Mutations in a minibinder against Cse2

The target is the CRISPR-associated protein Cse2 from Enterobacterales.

Target sequence: MNGELKIGQAIACAFKEGNQSEQAKARLRLLLACEDTEETCRILRPLLSLIQSRVKQSLDYAALLEDLFWFHENASSKKARWVQQFYHNPDEKNQGEA

Starting binder sequence: MSLEEDYEQLKDLIERLAELVVAWRRGGDPRDIEREFRRLLPQARAIMARLRRRLRRERRAERRERRRRRRAA

Co-folded model of the target and the binder:
């Protein structure tokens, strides 16, 4: 009954090693390299299919749509948030608090 | 079929959003563009709610099937 995953969390969850997975990191880097919404959506299509096939918890598509719609306004802020989501384990709340 | 359709509908909404952003960059009226975007959000939320229900049903069915197999063995 928890909320939906954010995109960064979902990418990590799609791989057994999570945020330590080199494949997961490579997928995140491709997403971060995008410079506009159209390119980002192209990179997202296969990534979303991968998440669909591997992750049982649903993704917060509404939050993703908002990030993409306003991407031009705050792209670097959005990307920073996606990186934070990727490295933040949703089940780990006491991860060194630093 | 229906689970796959939910996922495809969500990906279709992403593509429609990309089209809106392209229209915006080509000089489309920002008010019209934002109105269309705000129509997408309730659609996404409705599909997400439907998707969550179907995923829960599938997980329960898988657990019931595993229990039946263990009892039969």
């Amino acid at each position: 009954m928890n909320g939906e995953l954010k995109i960064g969390q979902a990418i990590a969850c799609a791989f057994k090693e999570g945020n330590q997975s080199e494949q997961a990191k490579a997928r995140l880097r491709l997403l971060l390299a995008c410079e506009d919404t159209e390119e980002t959506c192209r990179i997202l299509r296969p990534l979303l299919s991968l998440i669909q096939s591997r992750v049982k918890q649903s993704l917060d598509y509404a939050a993703l749509l908002e990030d993409l719609f306003w991407f031009h306004e705050n792209a670097s802020s959005k990307k920073a948030r996606w990186v934070q989501q990727f490295y933040h384990n949703p089940d780990e709340k006491n991860q060194g608090e630093a | 079929m229906s689970l796959e359709e939910d996922y495809e509908q969500l990906k279709d909404l992403i593509e429609r959003l990309a089209e809106l952003v392209v229209a915006w960059r080509r000089g489309g009226d920002p008010r019209d563009i934002e109105r269309e975007f705000r129509r997408l959000l309730p659609q996404a939320r409705a599909i997400m709610a439907r998707l969550r229900r179907r995923l829960r049903r599938e997980r329960r069915a898988e657990r019931r099937e595993r229990r039946r197999r263990r009892r039969a063995a």

All structures and binding outcomes here are predictions from computer modelling, not measurements.

Which is predicted to bind more strongly, the starting binder or a mutant with tryptophan in place of Tyr7?

Result: The starting binder, by far, so it remains the template, the best design so far. Tyr7, in the binder's first helix, rests against target Gln52. The mutant cannot be placed reliably on the target, perhaps because this spot suits tyrosine's particular shape.

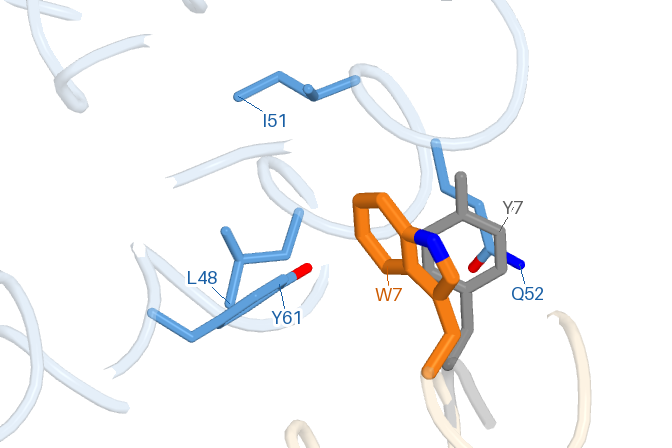
Tryptophan in place of Tyr7 near target Gln52 and Tyr61, with the old side chain gray, the new one orange and target residues blue. Throughout, dashed lines are the polar contacts of just the one model drawn; only those that persist from model to model count as bonds in the text.

Is a mutant with asparagine in place of Val21 expected to bind worse?

Result: Yes, far worse. Val21, in the first helix, packs against target Thr37 and Phe69. Asparagine leaves the docking uncertain, probably because a polar amide is a poor partner for that nonpolar surface.

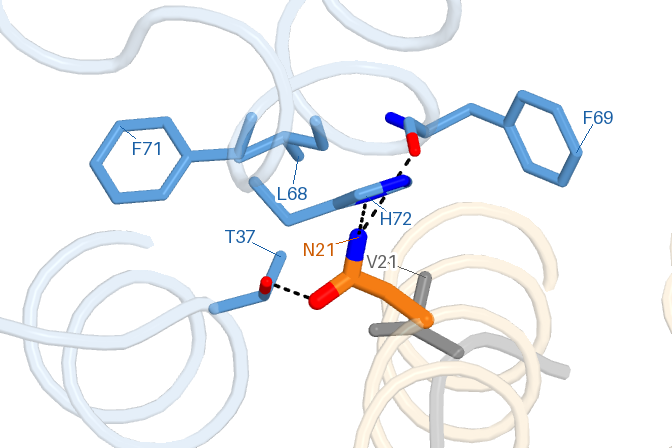
Asparagine in place of Val21, with target Thr37, Leu68 and Phe69.

Would you keep or drop a mutant with aspartate in place of Tyr7?

Result: Drop it; predicted binding falls steeply. No dependable complex emerges. A short, charged side chain presumably cannot replace the ring lying against target Gln52.

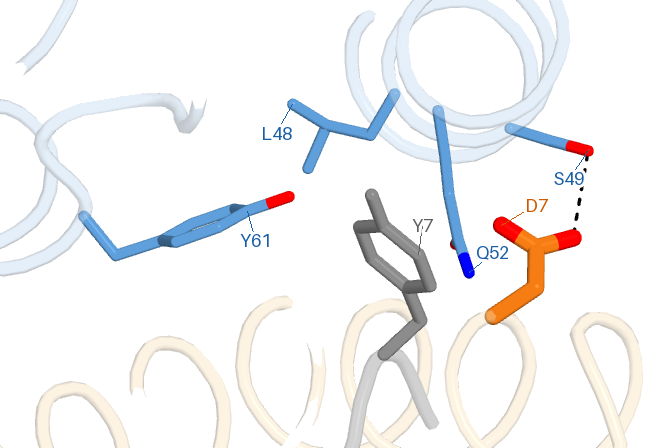
Aspartate in place of Tyr7, with target Leu48, Gln52 and Tyr61.

Does the binder do better with phenylalanine in place of Glu34?

Result: Yes, predicted binding improves, and this mutant becomes the template. Glu34, in the second helix, touched only target Trp70. Phenylalanine reaches Phe69 too, and these aromatic residues likely prefer a nonpolar neighbor. Elsewhere, binder Glu8 and Asp12 gain salt bridges to target Arg45, and binder Lys11 packs against it.

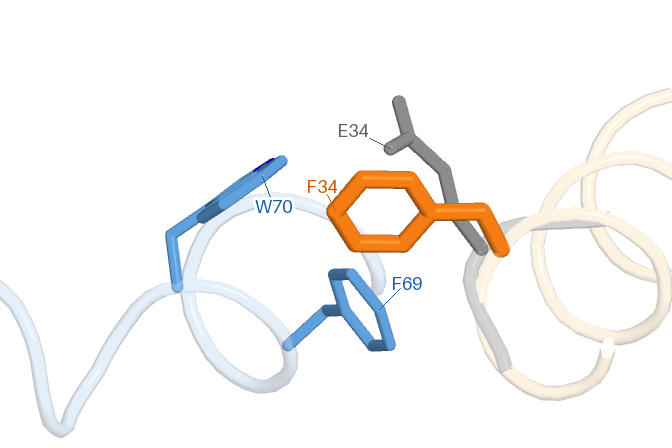
Phenylalanine in place of Glu34, with target Phe69 and Trp70.

What does alanine in place of Leu10 do to affinity?

Result: It greatly reduces predicted affinity. Leu10, in the first helix, leans on target Tyr61. The mutant finds no convincing position, suggesting that a lone methyl group is too small to cover that ring.

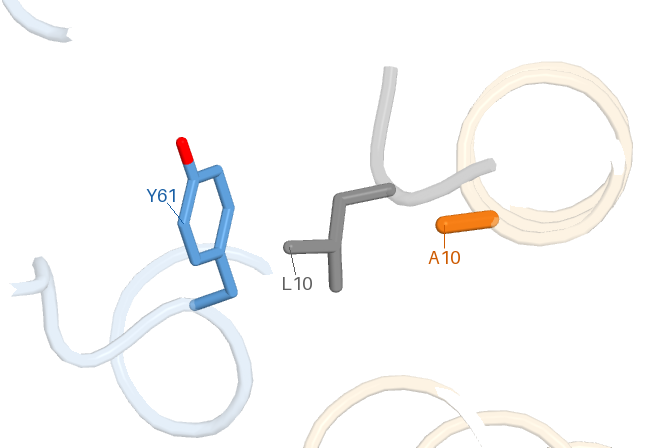
Alanine in place of Leu10, overlaid on the template's pose, with target Tyr61.

Rank a mutant with methionine in place of Leu17 against the template: which binds more strongly?

Result: The template is predicted to be much stronger. Both side chains reach from the first helix to target Leu65, Leu68 and Phe69, so the contacts do not explain the gap. Branched leucine may fit more snugly than flexible methionine.

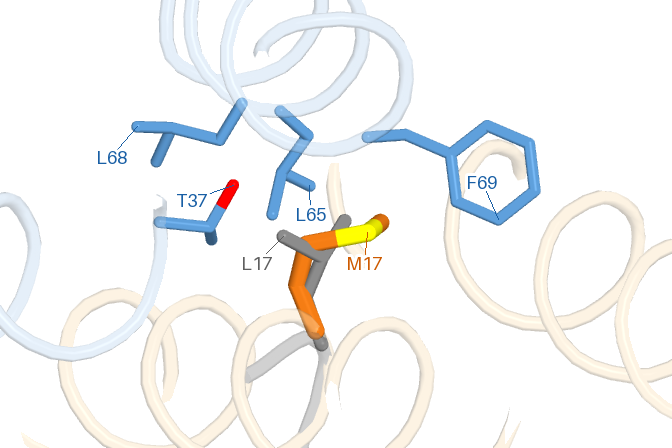
Methionine in place of Leu17, with target Leu65, Leu68 and Phe69.

Will isoleucine in place of Lys11 weaken binding?

Result: Yes, the model makes it much weaker. From the first helix, Lys11 hydrogen-bonds to target Ser49 and Gln52 and packs against Arg45 and Leu48. Isoleucine retains only Leu48. The salt bridges from binder Glu8 and Asp12 also vanish, as does the contact between binder Ala18 and target Cys41. This largely polar patch seems to prefer a polar side chain.

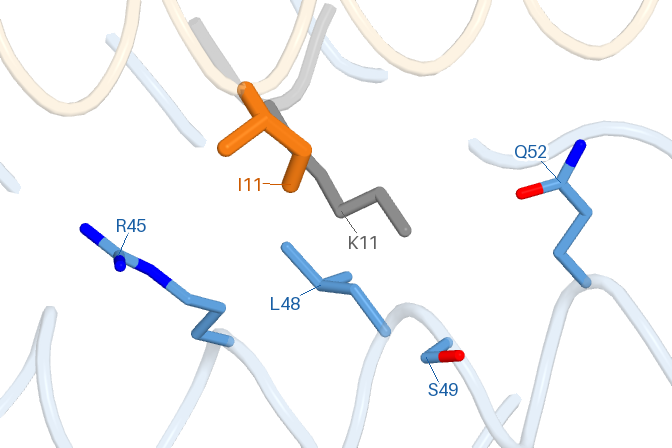
Isoleucine in place of Lys11, with target Arg45, Leu48, Ser49 and Gln52.

Should a mutant with proline in place of Glu15 be kept or dropped?

Result: Dropped; computed binding suffers badly. Glu15 forms a salt bridge with target Arg45, while the mutant has no trustworthy docked structure. Proline removes the charge and probably distorts the first helix as well.

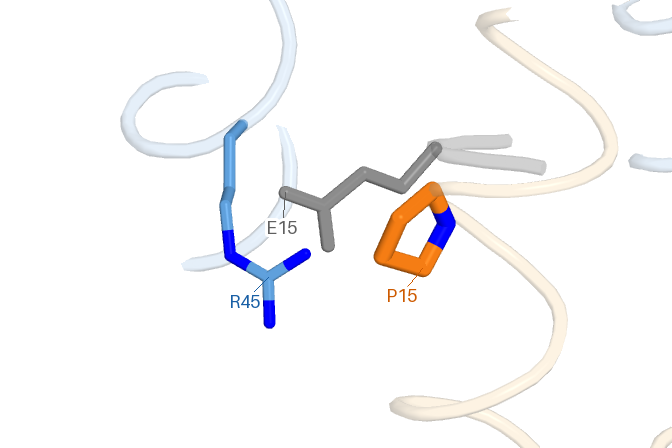
Proline in place of Glu15, overlaid on the template's pose, with target Arg45.

Is binding better with arginine in place of Trp24?

Result: Yes, it is predicted to be better, and the new template carries Arg24 alongside Phe34. Trp24, late in the first helix, lay against target Phe69 and Trp70. Arginine instead hydrogen-bonds to the Phe69 backbone and to His72, which it also packs against. Binder Arg25 gains a salt bridge to target Glu38. These polar links apparently outweigh the loss of Glu8's salt bridge and of Lys11's packing against target Arg45 and Leu48.

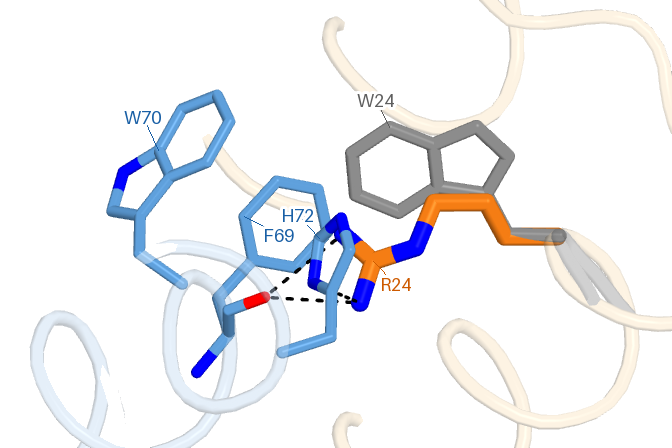
Arginine in place of Trp24, with target Phe69, Trp70 and His72.

How does isoleucine in place of Arg24 affect affinity?

Result: Predicted affinity drops sharply, and the binding arrangement becomes uncertain. Isoleucine's side chain cannot hydrogen-bond to target Phe69 or His72, and it lacks the broad ring that may have served the original tryptophan.

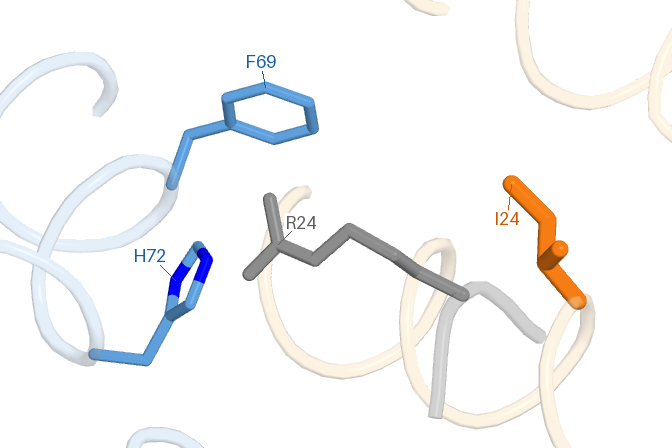
Isoleucine in place of Arg24, overlaid on the template's pose, with target Phe69 and His72.

Which binds more strongly, the template or a mutant with leucine in place of Phe34?

Result: Neither; they look about equal in the prediction, and Phe34 stays. Leucine keeps the contact with target Trp70 but loses Phe69, while binder Phe37 picks up target Leu65. Nonpolar character seems to matter more here than an aromatic ring.

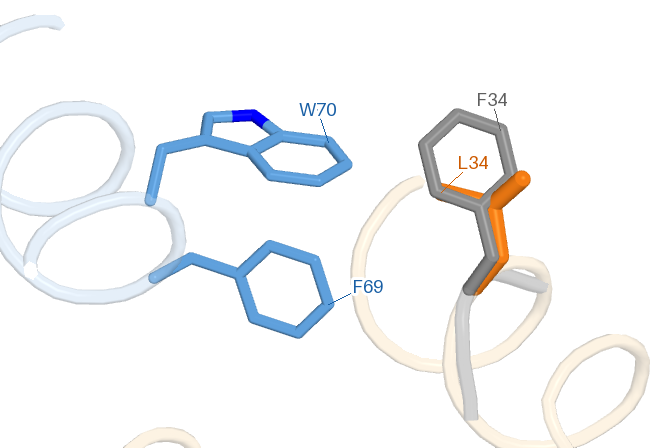
Leucine in place of Phe34, with target Phe69 and Trp70.

Is a mutant with leucine in place of Tyr7 going to bind worse?

Result: Yes, it is predicted to be far worse, with no reliable placement on the target. Larger, charged and aliphatic replacements have now all fared poorly, so the fit against target Gln52 may need tyrosine's ring, its hydroxyl or both.

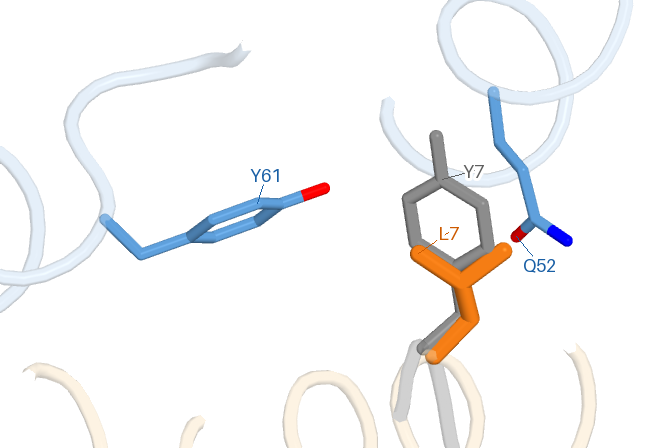
Leucine in place of Tyr7, with target Gln52 and Tyr61.

Would you keep or drop tyrosine in place of Leu41?

Result: Drop it; modelled binding weakens. Leu41, in the second helix, nestles against target Ala62, Leu65 and Glu66. Tyrosine touches only Ala62 and may be too bulky to settle in. Binder Tyr7, Ile14 and Phe37 gain contacts, but binder Leu55 loses target Lys56.

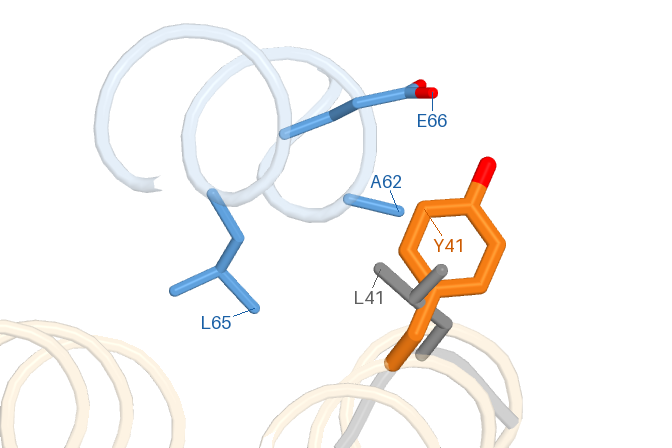
Tyrosine in place of Leu41, with target Ala62, Leu65 and Glu66.

Does isoleucine in place of Phe37 improve binding?

Result: No, predicted binding is much worse. Phe37, in the second helix, spans target Glu66 and Phe69, whereas isoleucine reaches only Phe69. Despite some new packing elsewhere, binder Leu17 and Arg24 lose their hold on Phe69, and binder Glu15 loses its salt bridge. The large ring likely helps seat both helices.

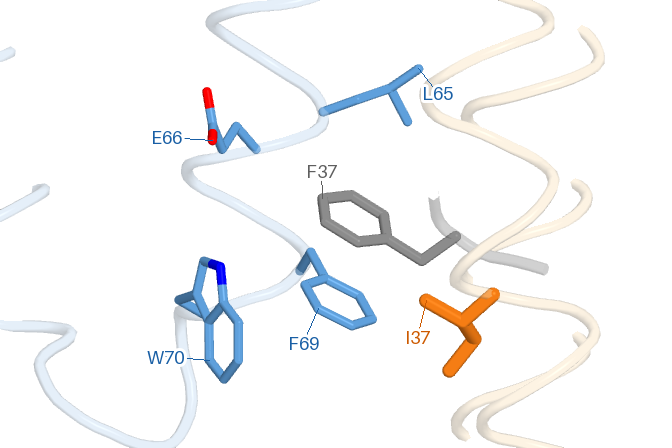
Isoleucine in place of Phe37, with target Leu65, Glu66 and Phe69.

What happens to affinity with lysine in place of Met48?

Result: It is expected to fall a long way. Met48, in the second helix, lies against target Glu4, Asp60, Tyr61 and Ala62. Despite the acidic neighbors, lysine yields no credible complex, perhaps because its charge would be partly buried.

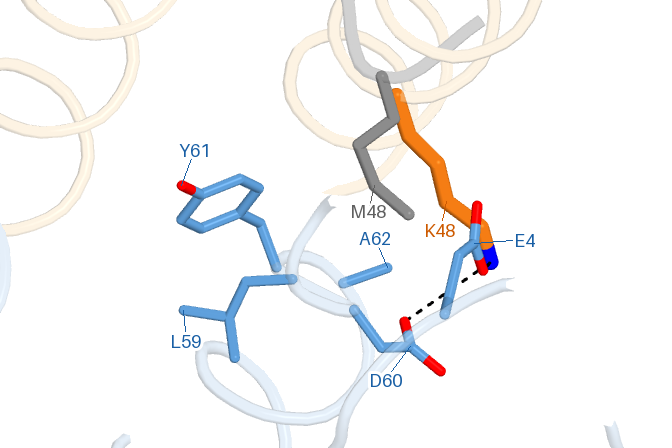
Lysine in place of Met48, with target Glu4, Asp60, Tyr61 and Ala62.

Rank methionine in place of Arg24 against the template: which is the stronger binder?

Result: The template, by a wide predicted margin. The mutant cannot be docked with any certainty. Methionine is long and flexible but cannot donate arginine's hydrogen bonds to target Phe69 and His72, so reach alone appears insufficient.

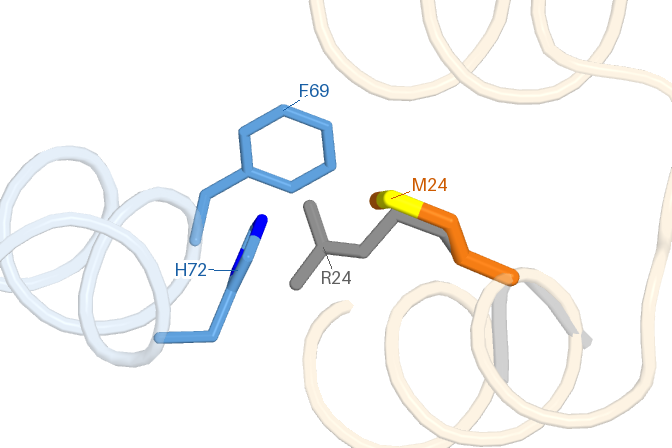
Methionine in place of Arg24, with target Phe69 and His72.

Will a mutant with aspartate in place of Lys11 bind worse?

Result: No, it is predicted to bind better and becomes the template. By now Lys11 only grazes target Ser49, and aspartate only brushes Gln52, so the contacts do not account for the gain. Aspartate stays polar, unlike isoleucine, and its negative charge may suit nearby target Arg45.

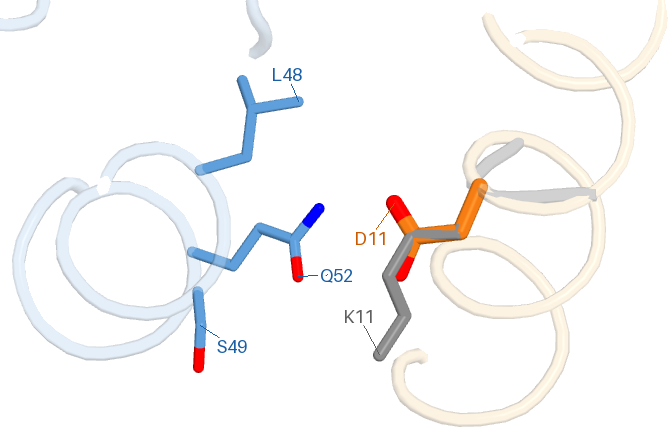
Aspartate in place of Lys11, with target Leu48, Ser49 and Gln52.

This last mutant is the best design overall. It carries Phe34, Arg24 and Asp11, has a confidently modelled interface, and is predicted to bind far better than the starting binder.

Final binder sequence: MSLEEDYEQLDDLIERLAELVVARRRGGDPRDIFREFRRLLPQARAIMARLRRRLRRERRAERRERRRRRRAA

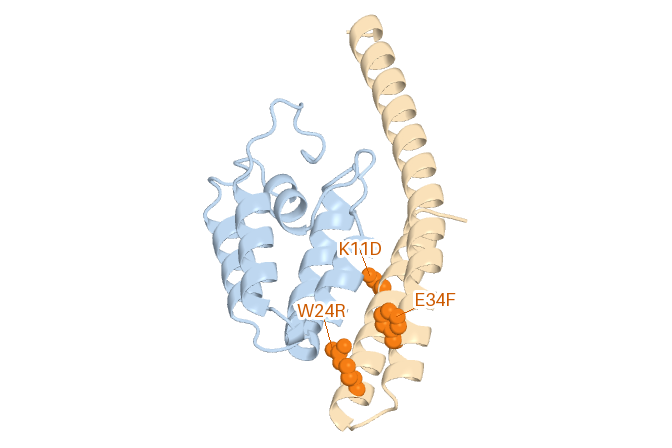
The final complex, with the target pale blue, the binder pale orange and the mutated side chains as orange spheres.

Against Cse2, the predictions favor close nonpolar packing on target Tyr61, Ala62, Leu65, Leu68, Phe69 and Trp70. The binder supplies it through Leu10, Leu17, Val21, Phe37, Leu41 and Met48, with phenylalanine or leucine at position 34. Around this core, they favor binder Tyr7 against target Gln52, arginine at 24 to hydrogen-bond with the Phe69 backbone and His72, and aspartate at 11.

The predictions argue against shrinking, enlarging or reshaping the core side chains, and against polar or charged residues at binder positions 21 and 48. They also disfavor replacing Tyr7, putting aliphatic residues at 11 or 24, and placing proline within the first helix.